Editing a nanobody against a RovC-like DNA binding domain

The target was the T6SS transcription factor RovC-like DNA binding domain-containing protein from Alphaproteobacteria.

Target sequence: MTAQQRRRLKNMLRAVDGRMNHADYREIAEVIFGVERVAAEPWKTSALRDAVLDLVKDGFAMINGGYRKLLRHRRRN

Starting nanobody, numbered sequentially along the chain: EVQLVESGGGQVETGGSLRLSCQASGSISSLNSMAWFRQRPGKEREFVATIFIKTGRATYGSSVKGRFTISRDNAKSTVYLQMNSLKPEDTAVYYCYASSEGDSSWGQGTQVTVSS

Every structure and binding effect described here was predicted by computation, not measured.

The first step was S100E, and with it introduced, the predicted affinity of the binder for the target fell. In the starting design, which served as the reference, S100 in CDR3 made a backbone hydrogen bond to the target's R26. The glutamate lost that bond and only grazed the target's D24 and R26. A backbone bond needs no particular side chain, so its loss suggested a small shift of the loop.

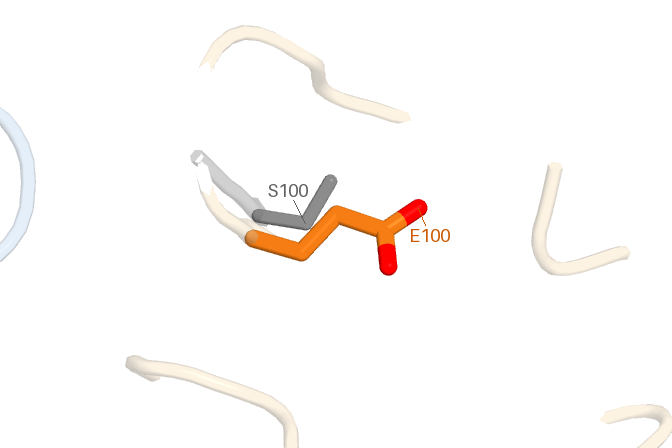
S100E in close-up, with the old side chain gray and the new one orange; target residues, blue in these views, are too distant to be drawn here. In every panel, a dashed line is a polar contact in that particular model; the text follows the consensus of the predictions, so the two can differ.

Next came Y97D, which was computed to be strongly unfavorable. Y97 in CDR3 had rested against the target's V35 and A39, and with aspartate there the binder could not be placed reliably. A short, charged side chain was probably a poor substitute for an aromatic ring on this nonpolar patch.

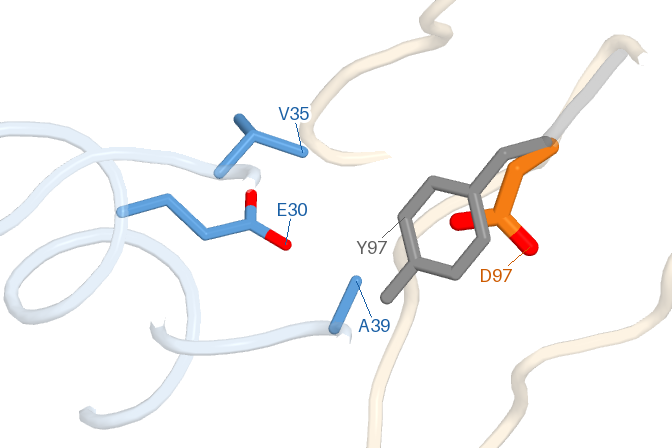
Y97D overlaid on the reference pose, with the target's E30, V35 and A39.

In silico, the N32A/F52L variant's affinity declined sharply relative to the reference. N32 in CDR1 had hydrogen bonded to the target's D24 and leaned on E27, while F52 in CDR2 had covered the target's E30, V31 and V35. No trustworthy complex emerged. Alanine has no side-chain hydrogen bonds to offer and leucine lacks phenylalanine's flat face, so either edit could have been responsible.

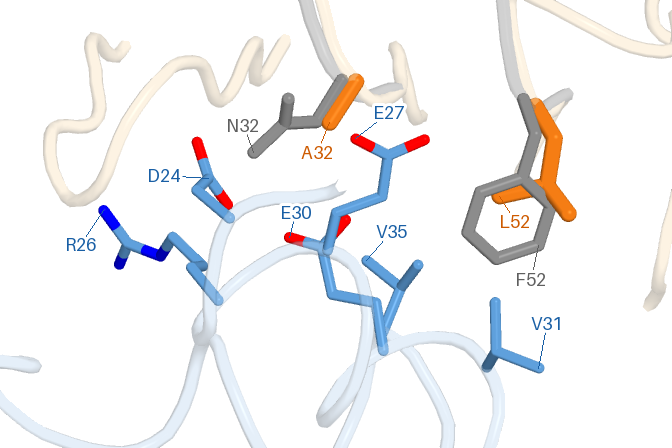
N32A/F52L with the target's D24, E27, E30, V31 and V35.

In the modelled complex, the T50F/F52Y variant bound far less favorably than the reference. Both CDR2 residues had touched the target's V35, and the variant had no well-defined binding mode. A ring in place of the small threonine may have crowded that valine, or the added hydroxyl at 52 may have fitted poorly against nonpolar neighbors.

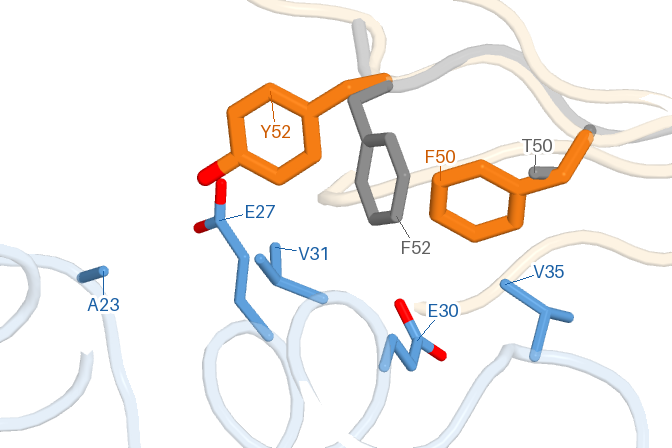
T50F/F52Y overlaid on the reference pose, with the target's E30, V31 and V35.

R57L/S99N was tried next, and predicted binding dropped steeply. R57 in CDR2 had sat near the target's R14, a like charge, and S99 in CDR3 had hydrogen bonded to the target's E30. Leucine should have relieved the repulsion, yet the variant's position on the target was uncertain. The longer asparagine may have missed serine's bond, although the two effects could not be separated.

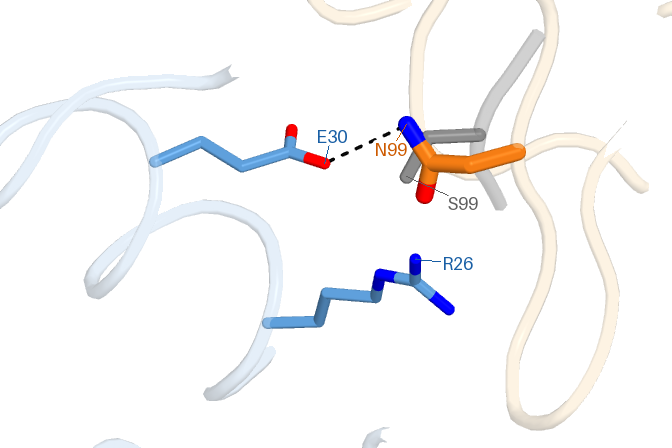
S99N with the target's R26 and E30.

With S99D/S100A introduced, the computed affinity fell a long way. These CDR3 serines had bonded to the target's E30 and, through the backbone, to R26, and the variant yielded no dependable structure. Aspartate at 99 would replace a hydrogen bond donor with a negative charge facing a glutamate. That was a plausible cause, though the alanine was not tested alone.

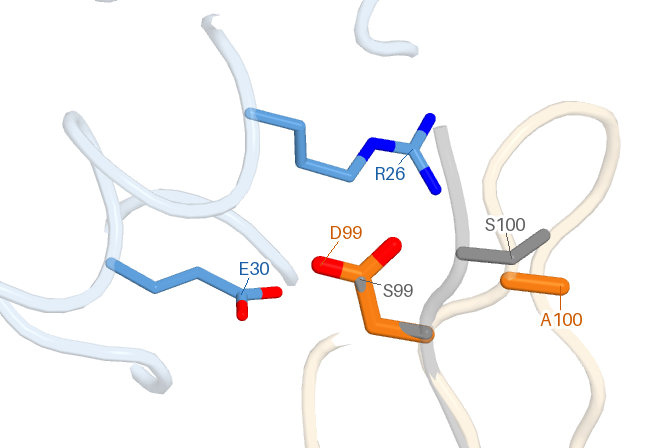
S99D/S100A overlaid on the reference pose, with the target's R26 and E30.

Y97H was predicted to be highly unfavorable for binding. Histidine kept a ring at this CDR3 position, but the model could no longer settle on a binding mode. The smaller, more polar ring may have been unable to cover the target's V35 and A39 as tyrosine had.

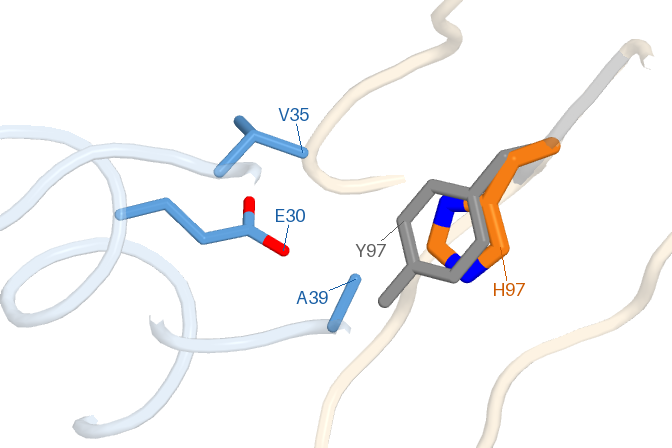
Y97H overlaid on the reference pose, with the target's E30, V35 and A39.

In silico, the K54R variant's affinity improved over the reference. K54 in CDR2 had formed a salt bridge with the target's E27, and arginine kept the bridge while also lying against that glutamate. Its broad, flat guanidinium group offers more surface and more hydrogen bond donors than lysine's amine, which may have suited this acidic stretch of helix. K54R was carried forward in the new reference.

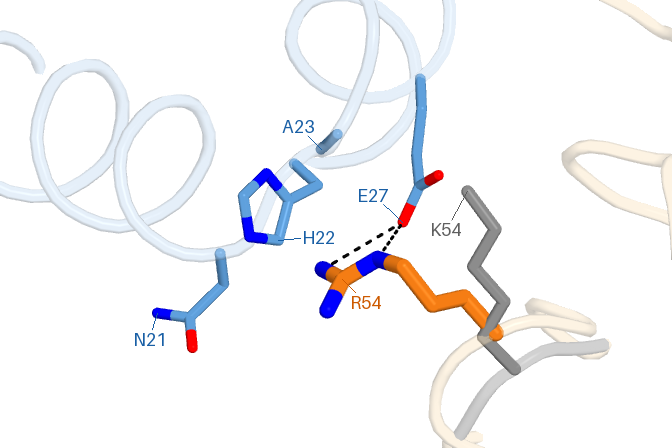
K54R with the target's N21, H22, A23 and E27.

In the modelled complex, the Y97F variant bound much less favorably than the new reference. In that reference, the binder's Y97 hydrogen bonded to the target's R26 besides touching V35 and A39. Removing only the hydroxyl was enough to leave the binder without a convincing placement. The polar tip of tyrosine therefore seemed to matter, although its bond to R26 did not appear in every model that had Y97.

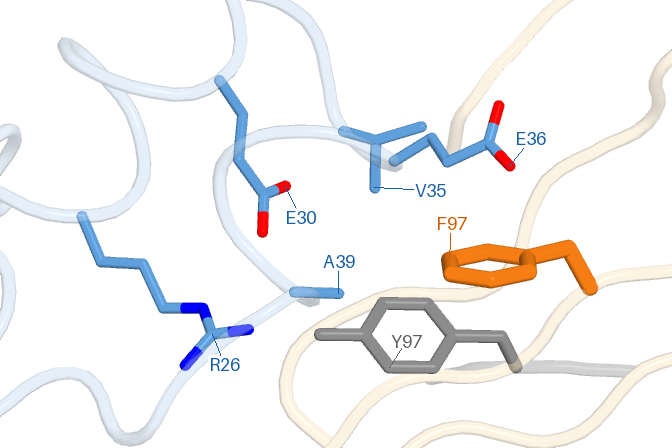
Y97F with the target's R26, E30, V35 and A39.

Y97L followed, and binding dropped heavily, according to the model. Leucine was nonpolar enough for the target's V35 and A39, but it had neither tyrosine's reach nor a hydroxyl to offer R26, and no reliable complex was found. Hydrophobic character alone appeared insufficient at this position.

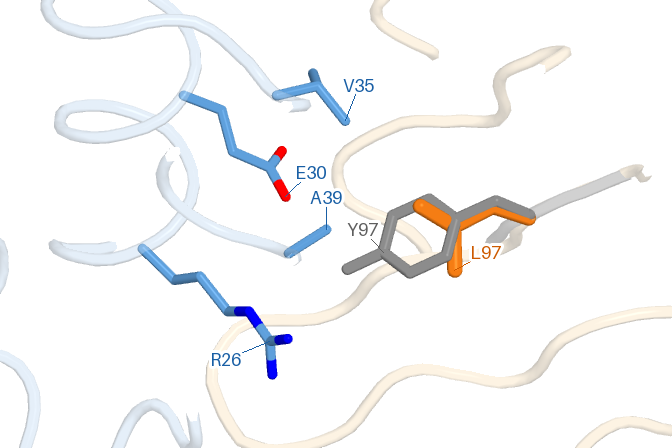
Y97L overlaid on the reference pose, with the target's R26, V35 and A39.

With G102Y/D103S introduced into CDR3, the predicted affinity rose. Tyrosine at 102 only brushed the target's R26, as glycine had, and serine at 103 kept aspartate's backbone hydrogen bond to it. Elsewhere, the binder's R54 lost its close packing against the target's E27 but retained the salt bridge. These contacts did not explain the gain. Replacing glycine may have stiffened the loop, or removing a negative charge may have helped near an acidic surface, but neither edit was isolated. Both joined K54R in the reference.

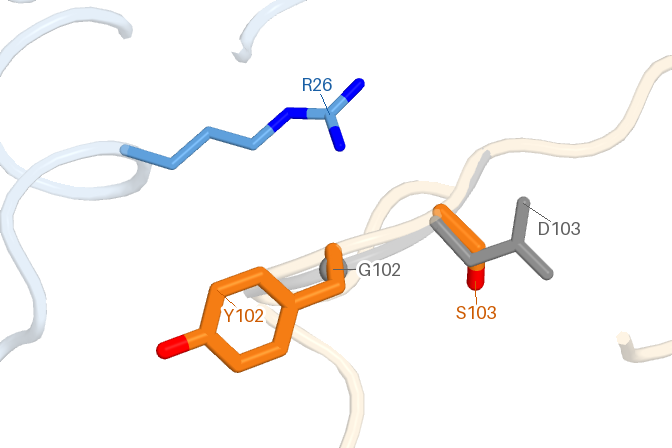
G102Y/D103S with the target's R26.

F52Y/Y97V was computed to be very unfavorable. In the reference, these CDR2 and CDR3 rings both met the target's V35, with F52 also covering E30 and V31 and Y97 reaching A39. The variant could not be positioned with any certainty. Given the earlier edits at 97, the small valine could have been enough to cause this, so the step said little about tyrosine at 52.

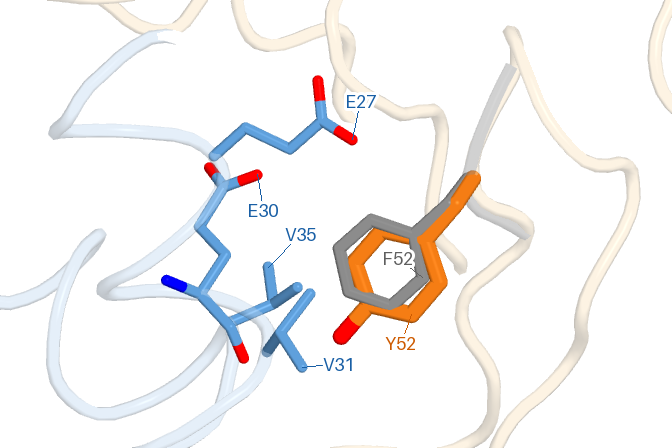
F52Y overlaid on the reference pose, with the target's E27, E30, V31 and V35.

In silico, the Y97M/S100D variant's affinity declined far below that of the reference. No credible arrangement remained to show whether the CDR3 contacts with the target's V35, A39 and R26 survived. Methionine is long and nonpolar but lacks both ring and hydroxyl, which fitted the pattern at 97. The aspartate's share in the loss was unknown.

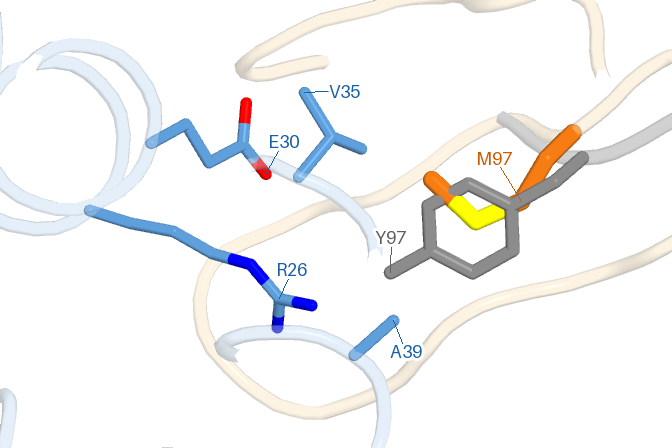
Y97M with the target's R26, E30, V35 and A39.

In the modelled complex, the T50V/S99L variant bound far less favorably than the reference and took up a different pose. The binder's T50 had touched the target's V35, and S99 had bonded to E30. Now V50 merely skimmed the target's L13 and I63, while L99 lay against K10 and L13. Leucine cannot hydrogen bond to a carboxylate, which may have helped dislodge the binder, though valine also removed a hydroxyl. The new nonpolar contacts did not make up for leaving the original site.

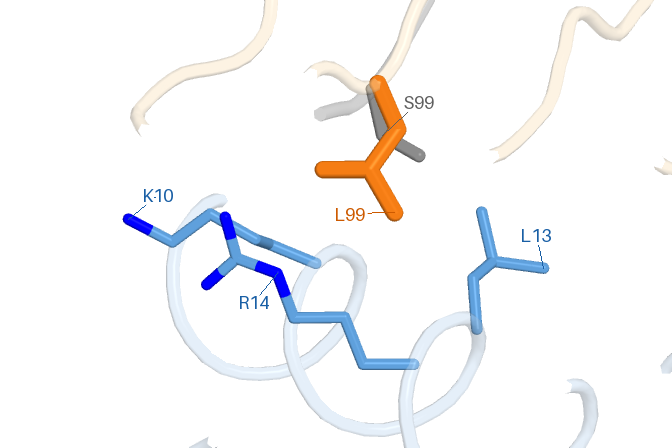
S99L with the target's K10, L13 and R14, the old binder overlaid on the new pose.

A35W/F52K was tried, and predicted binding dropped sharply. The binder's A35 in CDR1 had made only faint contact with the target's V35, while F52 had covered that valine along with E30 and V31. The variant's binding mode was unresolved. Tryptophan may have been too large for the space, and lysine, despite the nearby glutamates, would have brought a charge to two valines.

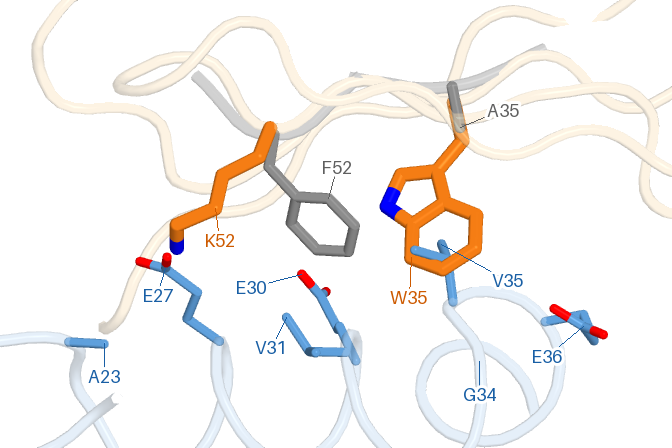
A35W/F52K overlaid on the reference pose, with the target's E27, E30, V31 and V35.

With N32K/A35I introduced into CDR1, the computed affinity fell greatly, and the model gave no firm placement. Lysine might have seemed a natural partner for the target's D24 and E27, but it may have been too long to reproduce asparagine's contacts with them. Alternatively, the branched isoleucine may have crowded the space beside the target's V35.

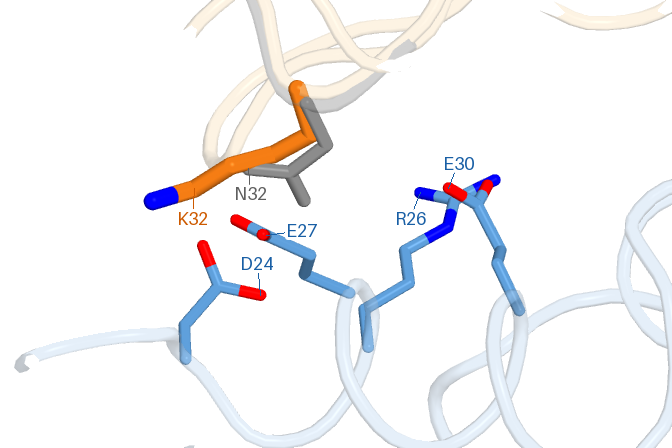
N32K overlaid on the reference pose, with the target's D24, R26, E27 and E30.

Y97D/S104D was predicted to be strongly unfavorable, and it produced no dependable complex. The binder's Y97 had rested on the target's V35 and A39, whereas S104 in CDR3 had scarcely reached R26. Y97D alone had already caused a large loss in the starting design, so little could be concluded about aspartate at 104.

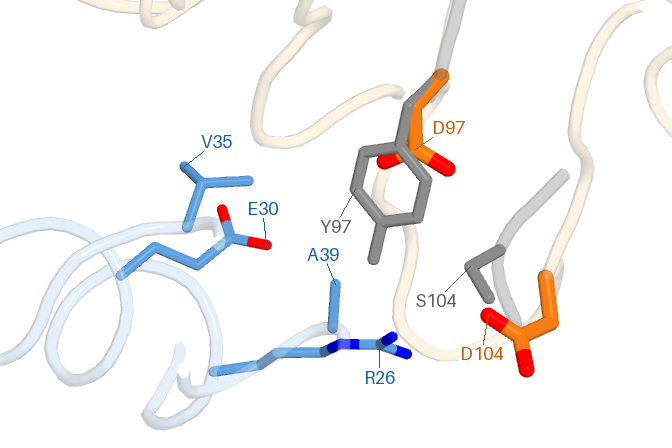
Y97D/S104D overlaid on the reference pose, with the target's R26, E30, V35 and A39.

In silico, S100E, now made in the current reference, gave an affinity on par with that reference. This time the glutamate kept the backbone hydrogen bond to the target's R26. Elsewhere, the binder's R54 regained its packing on E27, Y97 bonded to R26, and Y102 met the target's W43. The extra contacts brought no clear predicted gain, and the edit was not kept. Its two different outcomes suggested that its effect depended on the surrounding sequence, perhaps through whether the backbone bond survived.

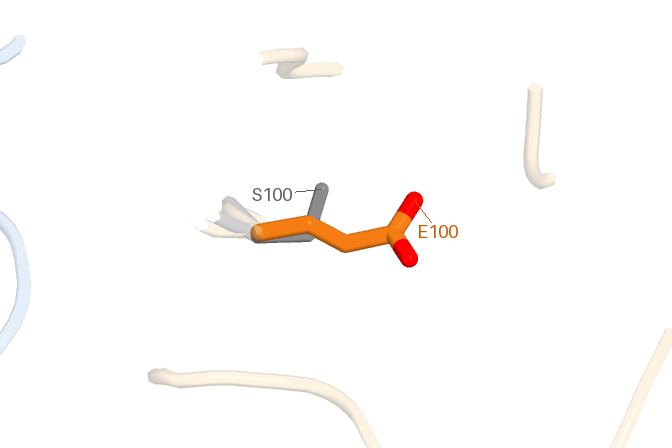
S100E in close-up, with no target residue near enough to be drawn.

The best design overall was K54R/G102Y/D103S. It was predicted to bind far better than the starting nanobody, with moderate confidence in the modelled interface.

Final sequence: EVQLVESGGGQVETGGSLRLSCQASGSISSLNSMAWFRQRPGKEREFVATIFIRTGRATYGSSVKGRFTISRDNAKSTVYLQMNSLKPEDTAVYYCYASSEYSSSWGQGTQVTVSS

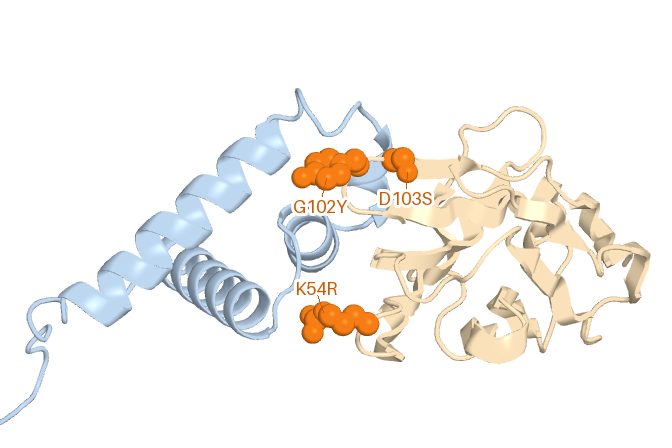
The whole final complex, with the target pale blue, the binder pale orange and the side chains that differ from the start as orange spheres.

For this target, the predictions favored aromatic cover over a small nonpolar patch, combined with polar partners for the charged residues beside it. The binder's F52, T50, Y97 and framework F37 gathered around the target's V35, while framework F47 met E36. The clearest requirement was tyrosine at 97, where even phenylalanine was much worse. Phenylalanine at 52 and small residues at 35 and 50 also looked worth keeping, though they were changed only in pairs of edits.

On the polar side, the favored design offered asparagine at 32 to the target's D24, serines at 33 and 99 to E30, and arginine rather than lysine at 54 to E27. The target's R26 was held by the CDR3 backbone at 100 and 103. Side chains in that stretch had more freedom, and Y102 and S103 were favored as a pair.

The predictions argued against replacing Y97 and, less directly, against adding bulk or charge around the target's V35 or giving up the small hydrogen bond donor that faced E30.